# Mutations in a nanobody designed against ribosome-binding factor A

The target was ribosome-binding factor A from Helicobacter pylori: MNAHKERLESNLLELLQEALASLNDGELNSLSVTKVECSKGKHHAYVFVLSSDHKILSKLKKAEGLIRQFVLQASGWFKCPKLSFVLDNSLEKQLRLDAIFNEIAKGKGND

The starting nanobody, numbered sequentially along its chain, was: EVQLVESGGGVVQPGGSLRLSCVASRIDVEDKSMAWYRQTPGNQRDWLATILKNGVILYADSVKGRFTVSRDNAKNTVYLQMNSLRPEDTALYYCRDPRHNYWGQGTLVTVSS

Modelled complex:
């Protein structure tokens, strides 16, 4: 069961990366898909994109129909999951943690 | 180092044809999806077509029926055949592996009388 889910997620990630590249929008066609998490039964997928710009989400939502159409045409699948786009902000979180630790170290030395 | 080199651009009259080539090094085009784009001054790059690794070809509506993509694995080359060219097809044309953000310098197509 996990192997089938992982293959689906990997295949969908590849197709989504190609679908984004087919968009005319320069911000969207340069996005990296970092992760895909499918729900049971292939009904829903969370699509993680590397960005810190929340405006990207509204643009992706407007383009969802084109993205799903590309996936169906490219794969030959009868059905494409509903897509929920999520920002991958792991880099931003790590930078924030580093700043907090630096502040703690400075406070120990001077504050 | 992956390199993609576009060529075959030139000046052509409206209604004419050109065949663009994209020669790859350090990757095999047989195992990859490859895509064509074009860009006019002051605008973002527009996607034109993708040939998937499984051989399925998808076209943008603006070029469907006029442009054809093909692949020659022996020459490690992807082609864009452009027919019935119009002045609005004037642009710098690029090929790309859609999974990577590698862009070459492109090849210029000018459609004018």
């Amino acid at each position: 069961m996990n192997a089938h889910k992982e293959r689906l997620e990997s295949n969908l990630l590849e197709l989504l990366q190609e679908a984004l590249a087919s968009l005319n929008d320069g911000e969207l066609n340069s996005l990296s898909v970092t992760k895909v998490e499918c729900s049971k039964g292939k009904h829903h997928a969370y699509v993680f994109v590397l960005s810190s710009d929340h405006k990207i989400l509204s643009k992706l939502k407007k383009a969802e129909g084109l993205i799903r159409q590309f996936v169906l045409q490219a794969s030959g699948w009868f059905k494409c999951p509903k897509l929920s786009f999520v920002l991958d902000n792991s880099l931003e979180k790590q930078l924030r943690l580093d700043a907090i630790f630096n502040e703690i170290a400075k406070g120990k030395g001077n504050d | 180092e992956v390199q993609l080199v576009e060529s075959g651009g030139g000046v052509v009259q409206p209604g004419g044809s050109l065949r663009l080539s994209c020669v790859a090094s350090r990757i095999d085009v047989e195992d990859k999806s490859m895509a064509w784009y074009r860009q006019t001054p002051g605008n973002q790059r527009d996607w034109l077509a993708t040939i998937l690794k499984n051989g399925v070809i998808l076209y943008a509506d603006s070029v469907k029926g006029r442009f054809t993509v093909s692949r020659d694995n022996a020459k490690n080359t992807v082609y864009l055949q452009m027919n019935s060219l119009r002045p609005e097809d004037t642009a710098l044309y690029y090929c790309r592996d859609p999974r990577h953000n590698y862009w070459g310098q492109g090849t210029l197509v000018t459609v004018s009388s």

All structures and binding outcomes here were computed, with a model scoring each interface, and none was measured.

Mutant 1. S33Y with N101L was predicted to destabilize the complex severely. The binder's S33, in CDR1, had hydrogen-bonded to target E18, while N101 in CDR3 only grazed target N29 and S30. The mutant could not be placed reliably. Tyrosine keeps a hydroxyl but holds it much farther from the backbone, which may have spoiled the bond to E18, although N101L could also have contributed.

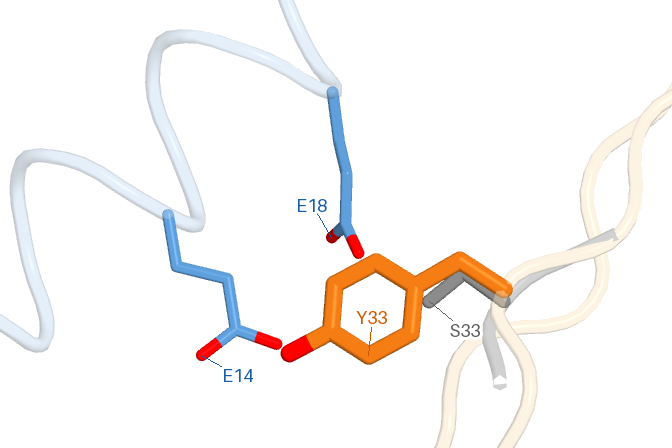
S33Y beside target E14 and E18, with the old side chain in gray, the new one in orange and target residues in blue. Here and below, any dashes link polar atoms that lie close in one sampled model; only those that persist from model to model count as bonds in the text.

Mutant 2. With S33G and R99K, the modelled interface deteriorated sharply, and no dependable binding position emerged. Glycine has no side chain to offer target E18, so the serine's hydrogen bond could not survive. R99 in CDR3 had only brushed target Q17 and E18, and lysine preserved its charge, making S33G the likelier cause.

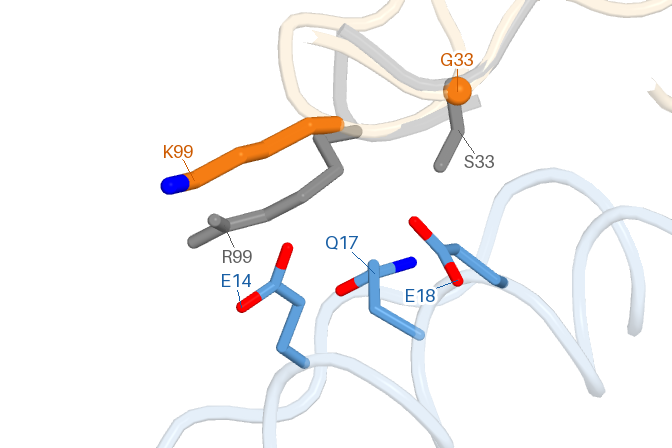
S33G and R99K with target E14, Q17 and E18.

Mutant 3. The CDR3 pair R96W and P98Y was far inferior by the score. R96 had hydrogen-bonded to the backbone of target N29, in a loop, and P98 had lain lightly against target E18 and A21. Two large aromatic rings may have crowded this area or cost the arginine's long polar reach, but the placement was too uncertain to tell.

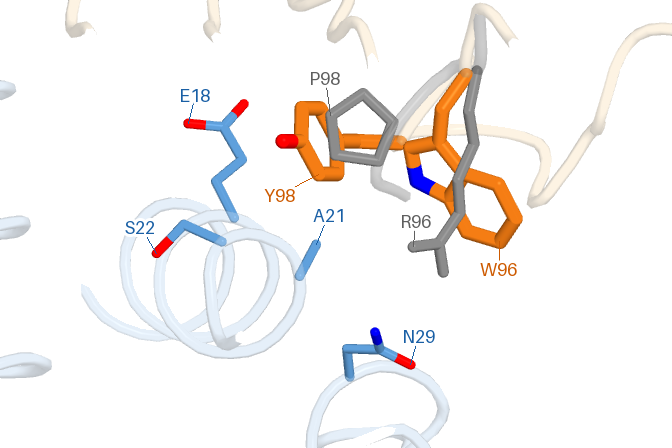
R96W and P98Y with target E18, A21, S22 and N29.

Mutant 4. V56K with R99K was predicted to stabilize the complex, and became the working design. In CDR2, V56 had scarcely reached target Q73, whereas K56 hydrogen-bonded to its backbone and lay against target A74. These residues sit near the end of a helix, where exposed carbonyls can welcome a positive amine. K99 made no lasting contact, and the binder's P98 settled against target A21. The new bond suggested that V56K mattered more, though it was not tested alone.

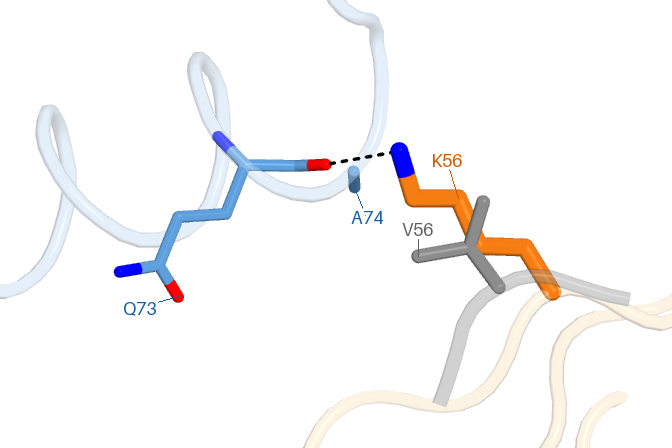
V56K with target Q73 and A74.

Mutant 5. L52I and R96Q together were predicted to be strongly deleterious, leaving no trustworthy arrangement of the chains. L52 in CDR2 had rested against target E18 and A74, bridging two helices. Isoleucine is equally hydrophobic but branches nearer the backbone, so it may have fitted poorly. Glutamine, shorter than arginine and uncharged, may have fallen short of the target's N29 backbone.

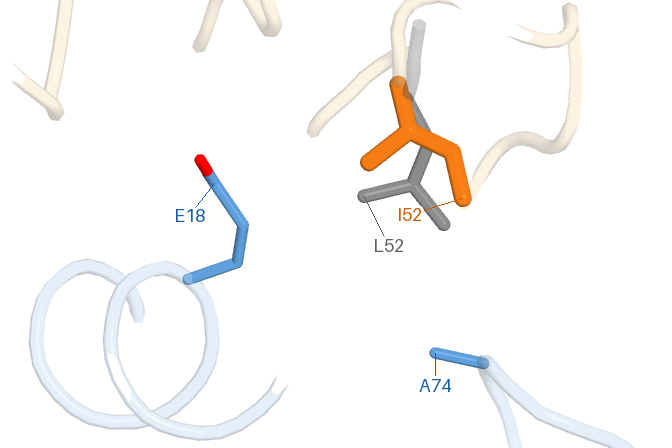
L52I with target E18 and A74.

Mutant 6. K56D plus L58I made the modelled interface deteriorate greatly, and its geometry became uncertain. Aspartate cannot donate the hydrogen bond that lysine had made to the backbone of target Q73, and its charge would be unwelcome near carbonyl oxygens. L58I meanwhile reshaped the CDR2 side chain that had covered target F70, Q73 and A74. Either change could have been responsible.

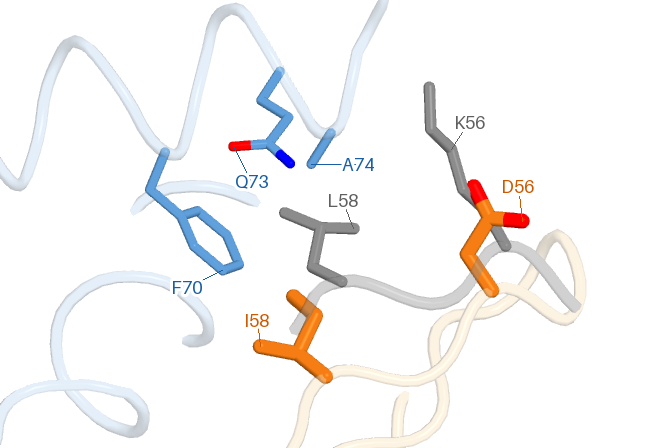
K56D and L58I with target F70, Q73 and A74.

Mutant 7. L58F with P98L was superior by the score and was carried forward. F58 met target F70, Q73 and A74 as leucine had, presumably with a broader nonpolar face. L98 kept the proline's contact with target A21 and extended to E18. Elsewhere, the binder's T50 gained a hydrogen bond to target S22, and framework Y37 and Q44 came to rest against target N29 and G26. Binder D46 and W47 lost their packing against target N24 and F70, respectively, so the gain accompanied a wider adjustment.

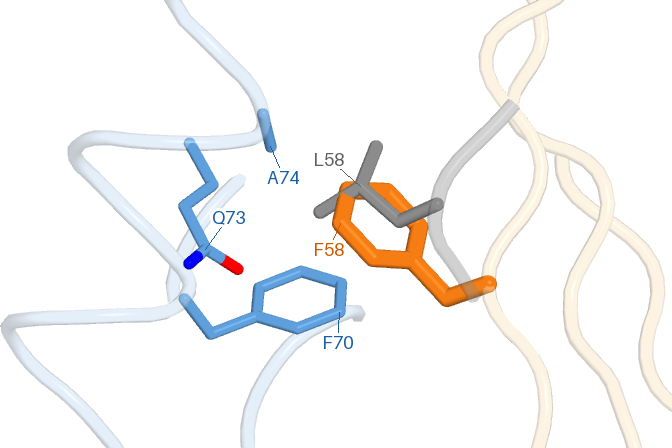
L58F with target F70, Q73 and A74.

Mutant 8. F58D combined with R96Y was predicted to destabilize the complex heavily, and the model found no convincing fit. Aspartate put a charge where phenylalanine had covered the largely nonpolar patch around target F70 and A74, and shielding a charge from water is costly. Tyrosine also replaced the arginine that had bonded to the target's N29 backbone, so two separate contacts were at risk.

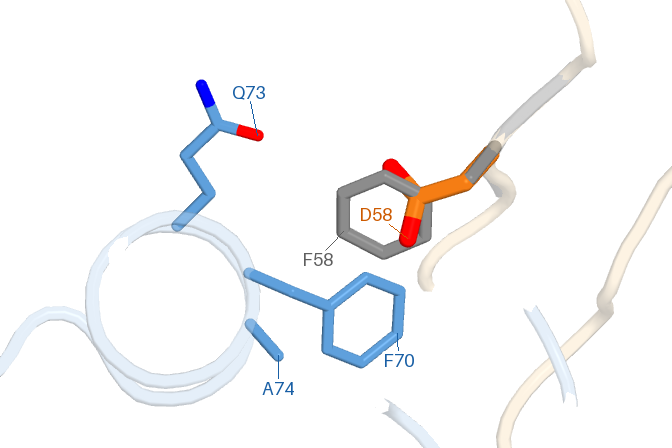
F58D with target F70, Q73 and A74.

Mutant 9. For L52Y and L98S, the predicted effect was highly deleterious. Both binder leucines had leaned on target E18, with L52 also reaching A74 and L98 reaching A21. Tyrosine may have been too large for the first site and serine too small and polar for the second, though no reliable structure was obtained to check this.

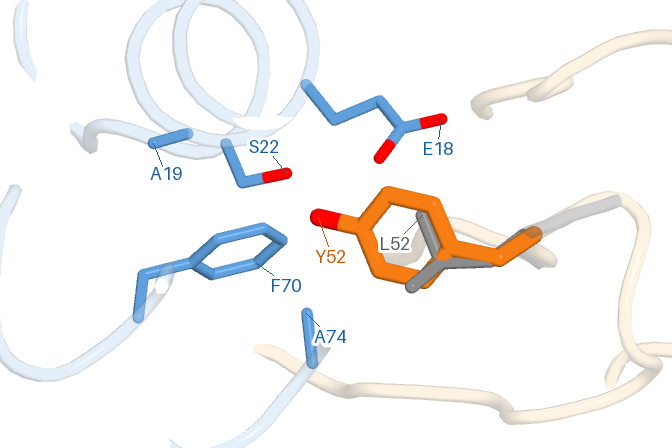
L52Y with target E18, A19, S22, F70 and A74.

Mutant 10. K56V and L98P, both returns to starting residues, were much inferior by the score. They removed the lysine that now bonded to the backbones of target Q73 and A74, and the leucine lying against target E18 and A21. The binder no longer had a well-defined position. Since the starting design had tolerated both valine and proline, their effect apparently depended on the retained F58 or K99.

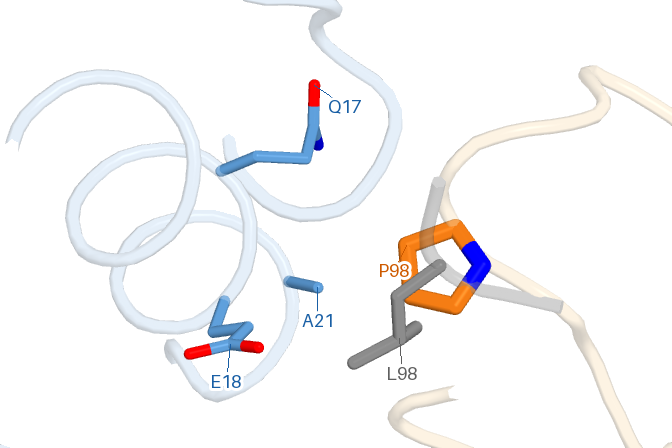
L98P with target Q17, E18 and A21.

Mutant 11. Under L52Y and F58W, the modelled interface deteriorated drastically. The binder's L52 and F58 had both touched target A74, and enlarging them together may have overfilled the space around it. With no credible placement, and with L52Y having already appeared in a poorly scoring pair, little could be inferred about tryptophan itself.

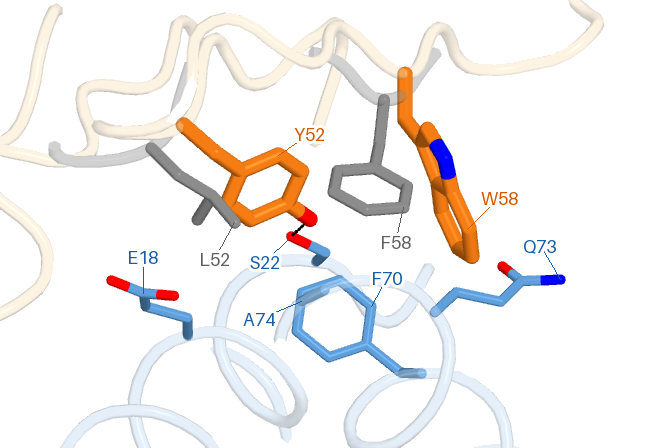
L52Y and F58W with target E18, S22, F70, Q73 and A74.

Mutant 12. D28S with N54S was predicted to be neutral, and the working design was unchanged. Position 28 in CDR1 had no persistent target contact with either side chain. In CDR2, N54 had hydrogen-bonded to the backbone of target A74, and serine lost that contact at no evident cost. The bond was apparently dispensable, perhaps because the binder's K56 engaged the same backbone.

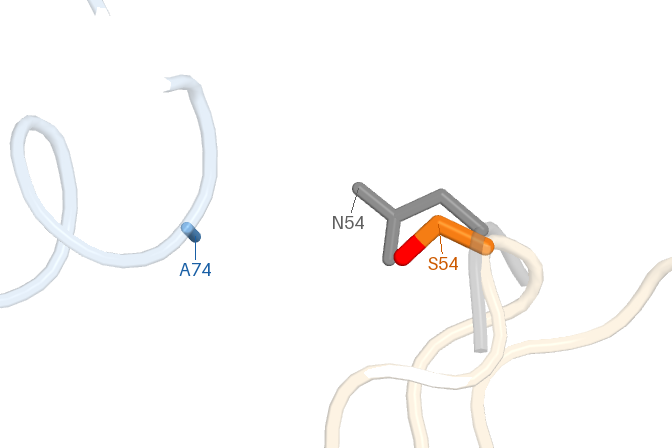
N54S with target A74.

Mutant 13. R96V together with K99R was predicted to be deleterious, and the binder adopted a different orientation. V96 made no stable contact in place of the arginine's bond to the target's N29 backbone. R99, unlike the lysine before it, lay against target E14 and formed a salt bridge with it. That attractive new pairing evidently did not make up for the lost bond and the rearrangement.

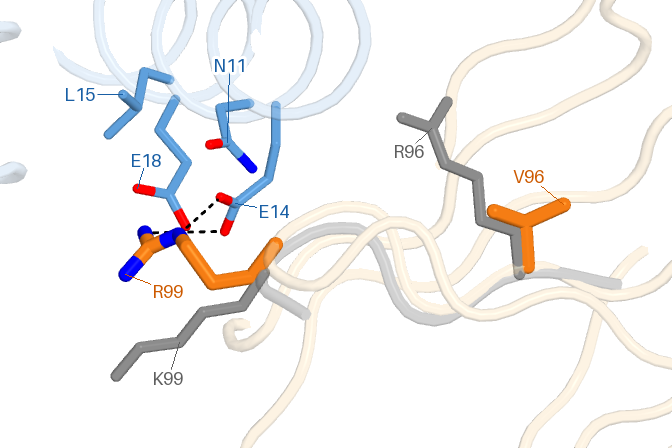
K99R and R96V with target N11, E14, L15 and E18.

Mutant 14. N54D and F58Y were predicted to destabilize the complex markedly, leaving its structure unresolved. Losing the asparagine's bond to target A74 had been tolerated with serine, so that loss alone seemed an insufficient explanation. Aspartate, however, added negative charge near the target's backbone carbonyls, while tyrosine added a hydroxyl at the patch around target F70. Either could have been unfavorable.

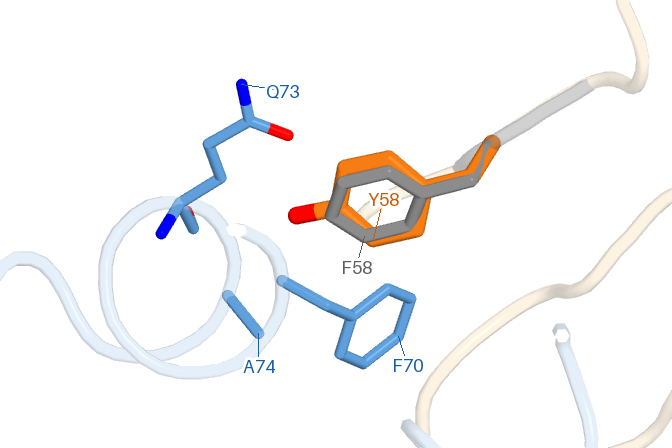
F58Y with target F70, Q73 and A74.

Mutant 15. With K32T in CDR1 and H100Y in CDR3, the modelled interface improved, and this mutant became the working design. Neither position held a consistent target contact before or after. Instead, the binder's N101 gained a hydrogen bond to target Q17, and framework W103 came against target S30. The mutations may have altered how the binder's loops sat, but their own contacts did not explain the gain.

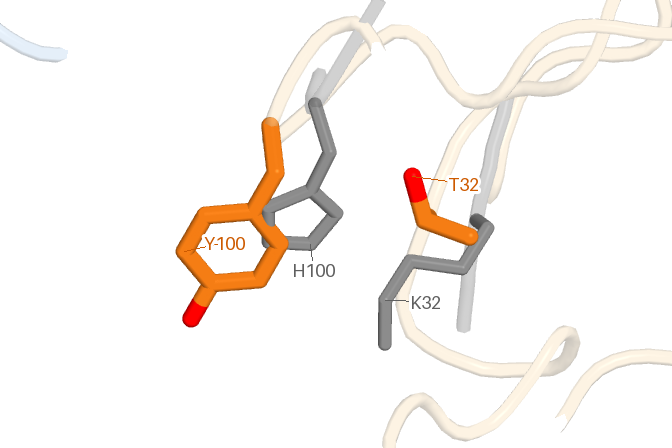
K32T and H100Y, with no target residue near enough to be drawn.

Mutant 16. S33N with N101D was far inferior by the score, and the binder shifted on the target. S33 had both hydrogen-bonded to and rested against target E18, whereas N33 bonded to the backbone of target A74. N101 had by now bonded to target Q17 and S32, but D101 kept neither contact, possibly because aspartate lacks the amide's hydrogen-bond donor. Modest chemical changes had thus gone with the loss of contacts at both sites.

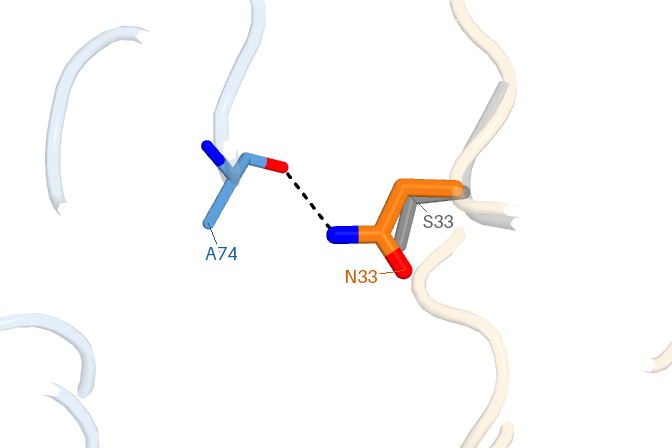
S33N with target A74.

Mutant 17. S33Q and T50V were predicted to be severely deleterious, and no clear binding mode remained. Glutamine can donate a hydrogen bond but may have been too long for the serine's place beside target E18. Valine resembles threonine in shape yet lacks the hydroxyl, so it could not preserve the side-chain bonding available to the binder's T50 at target S22.

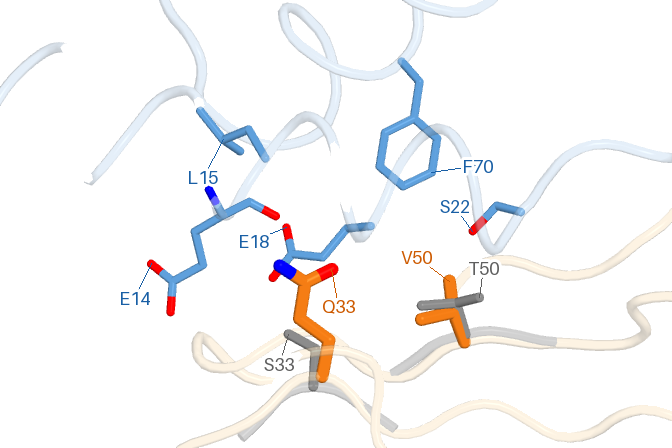
S33Q and T50V with target E14, L15, E18, S22 and F70.

Mutant 18. S33H plus R96V caused the modelled interface to deteriorate steeply. Histidine brought a ring into the serine's site at target E18, and valine could not replace the arginine's bonds, which now reached the backbones of target N29 and L31. The binder could not be positioned with any certainty. R96V had appeared in a milder loss in mutant 13, hinting that S33H added harm, although the backgrounds differed.

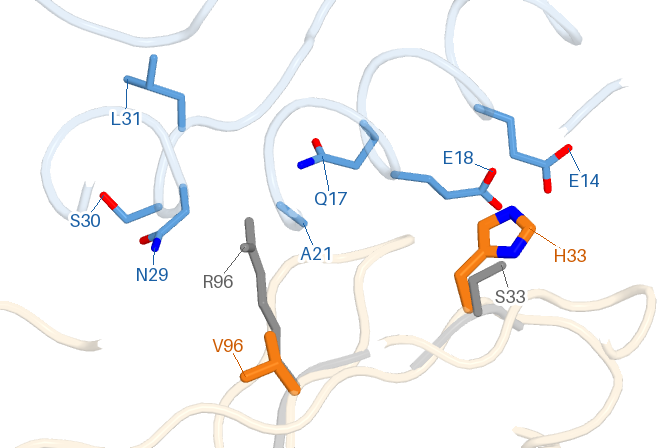
S33H and R96V with target E14, Q17, E18, A21, N29, S30 and L31.

Mutant 19. L52I with L98F was predicted to destabilize the complex greatly, again without a dependable structure. The binder's leucines had met target E18 and A74, and target E18 and A21, respectively. Both replacements were hydrophobic, which suggested that shape mattered at one site or both.

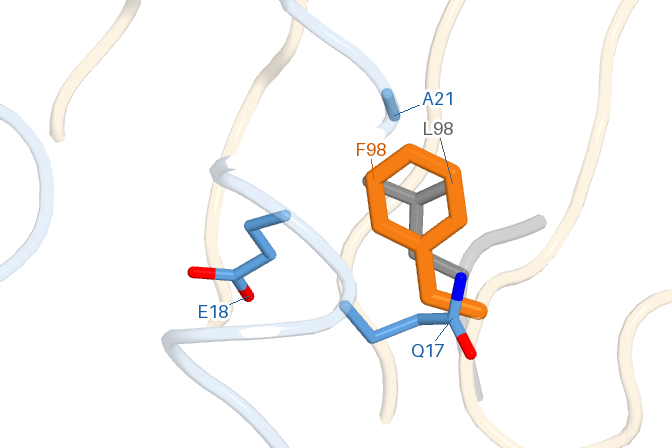
L98F with target Q17, E18 and A21.

The best design overall was mutant 15, which carried K32T, V56K, L58F, P98L, R99K and H100Y. It was far superior to the start by the score, and its interface was predicted with confidence.

Its sequence was: EVQLVESGGGVVQPGGSLRLSCVASRIDVEDTSMAWYRQTPGNQRDWLATILKNGKIFYADSVKGRFTVSRDNAKNTVYLQMNSLRPEDTALYYCRDLKYNYWGQGTLVTVSS

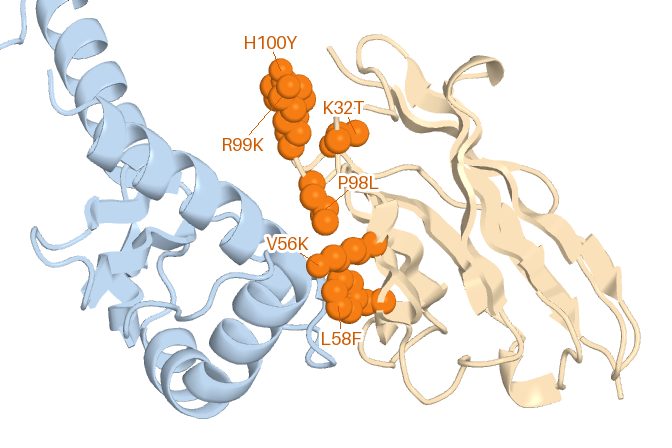
The whole final complex, with the target in pale blue, the binder in pale orange and side chains that differ from the start as orange spheres.

The predictions favored a binder that spanned two target helices and an adjoining loop, although paired mutations left individual contributions uncertain. Along the helix bearing target E14 to S22, they favored a small hydroxyl at binder position 33 for E18, leucines at 52 and 98 for close packing, and threonine at 50 for S22. The binder's N101 supplied an amide for target Q17 and S32, and K53, never mutated, paired with target E14.

At target F70, Q73 and A74, the preferred combination was phenylalanine at binder position 58 for the nonpolar surface and lysine at 56 for the backbone carbonyls. The target loop from D25 to L31 was best served by arginine at binder position 96, supported by framework Y37, Q44, R45 and W103, while framework W47 lay against target S22. Binder positions 28 and 54 tolerated serine.

The predictions argued against replacing the binder's S33, L52 or R96, since every mutant that did so scored lower. They also disfavored combinations that placed aspartate at binder positions 54, 56, 58 or 101, or replaced F58 or L98 with something larger or more polar.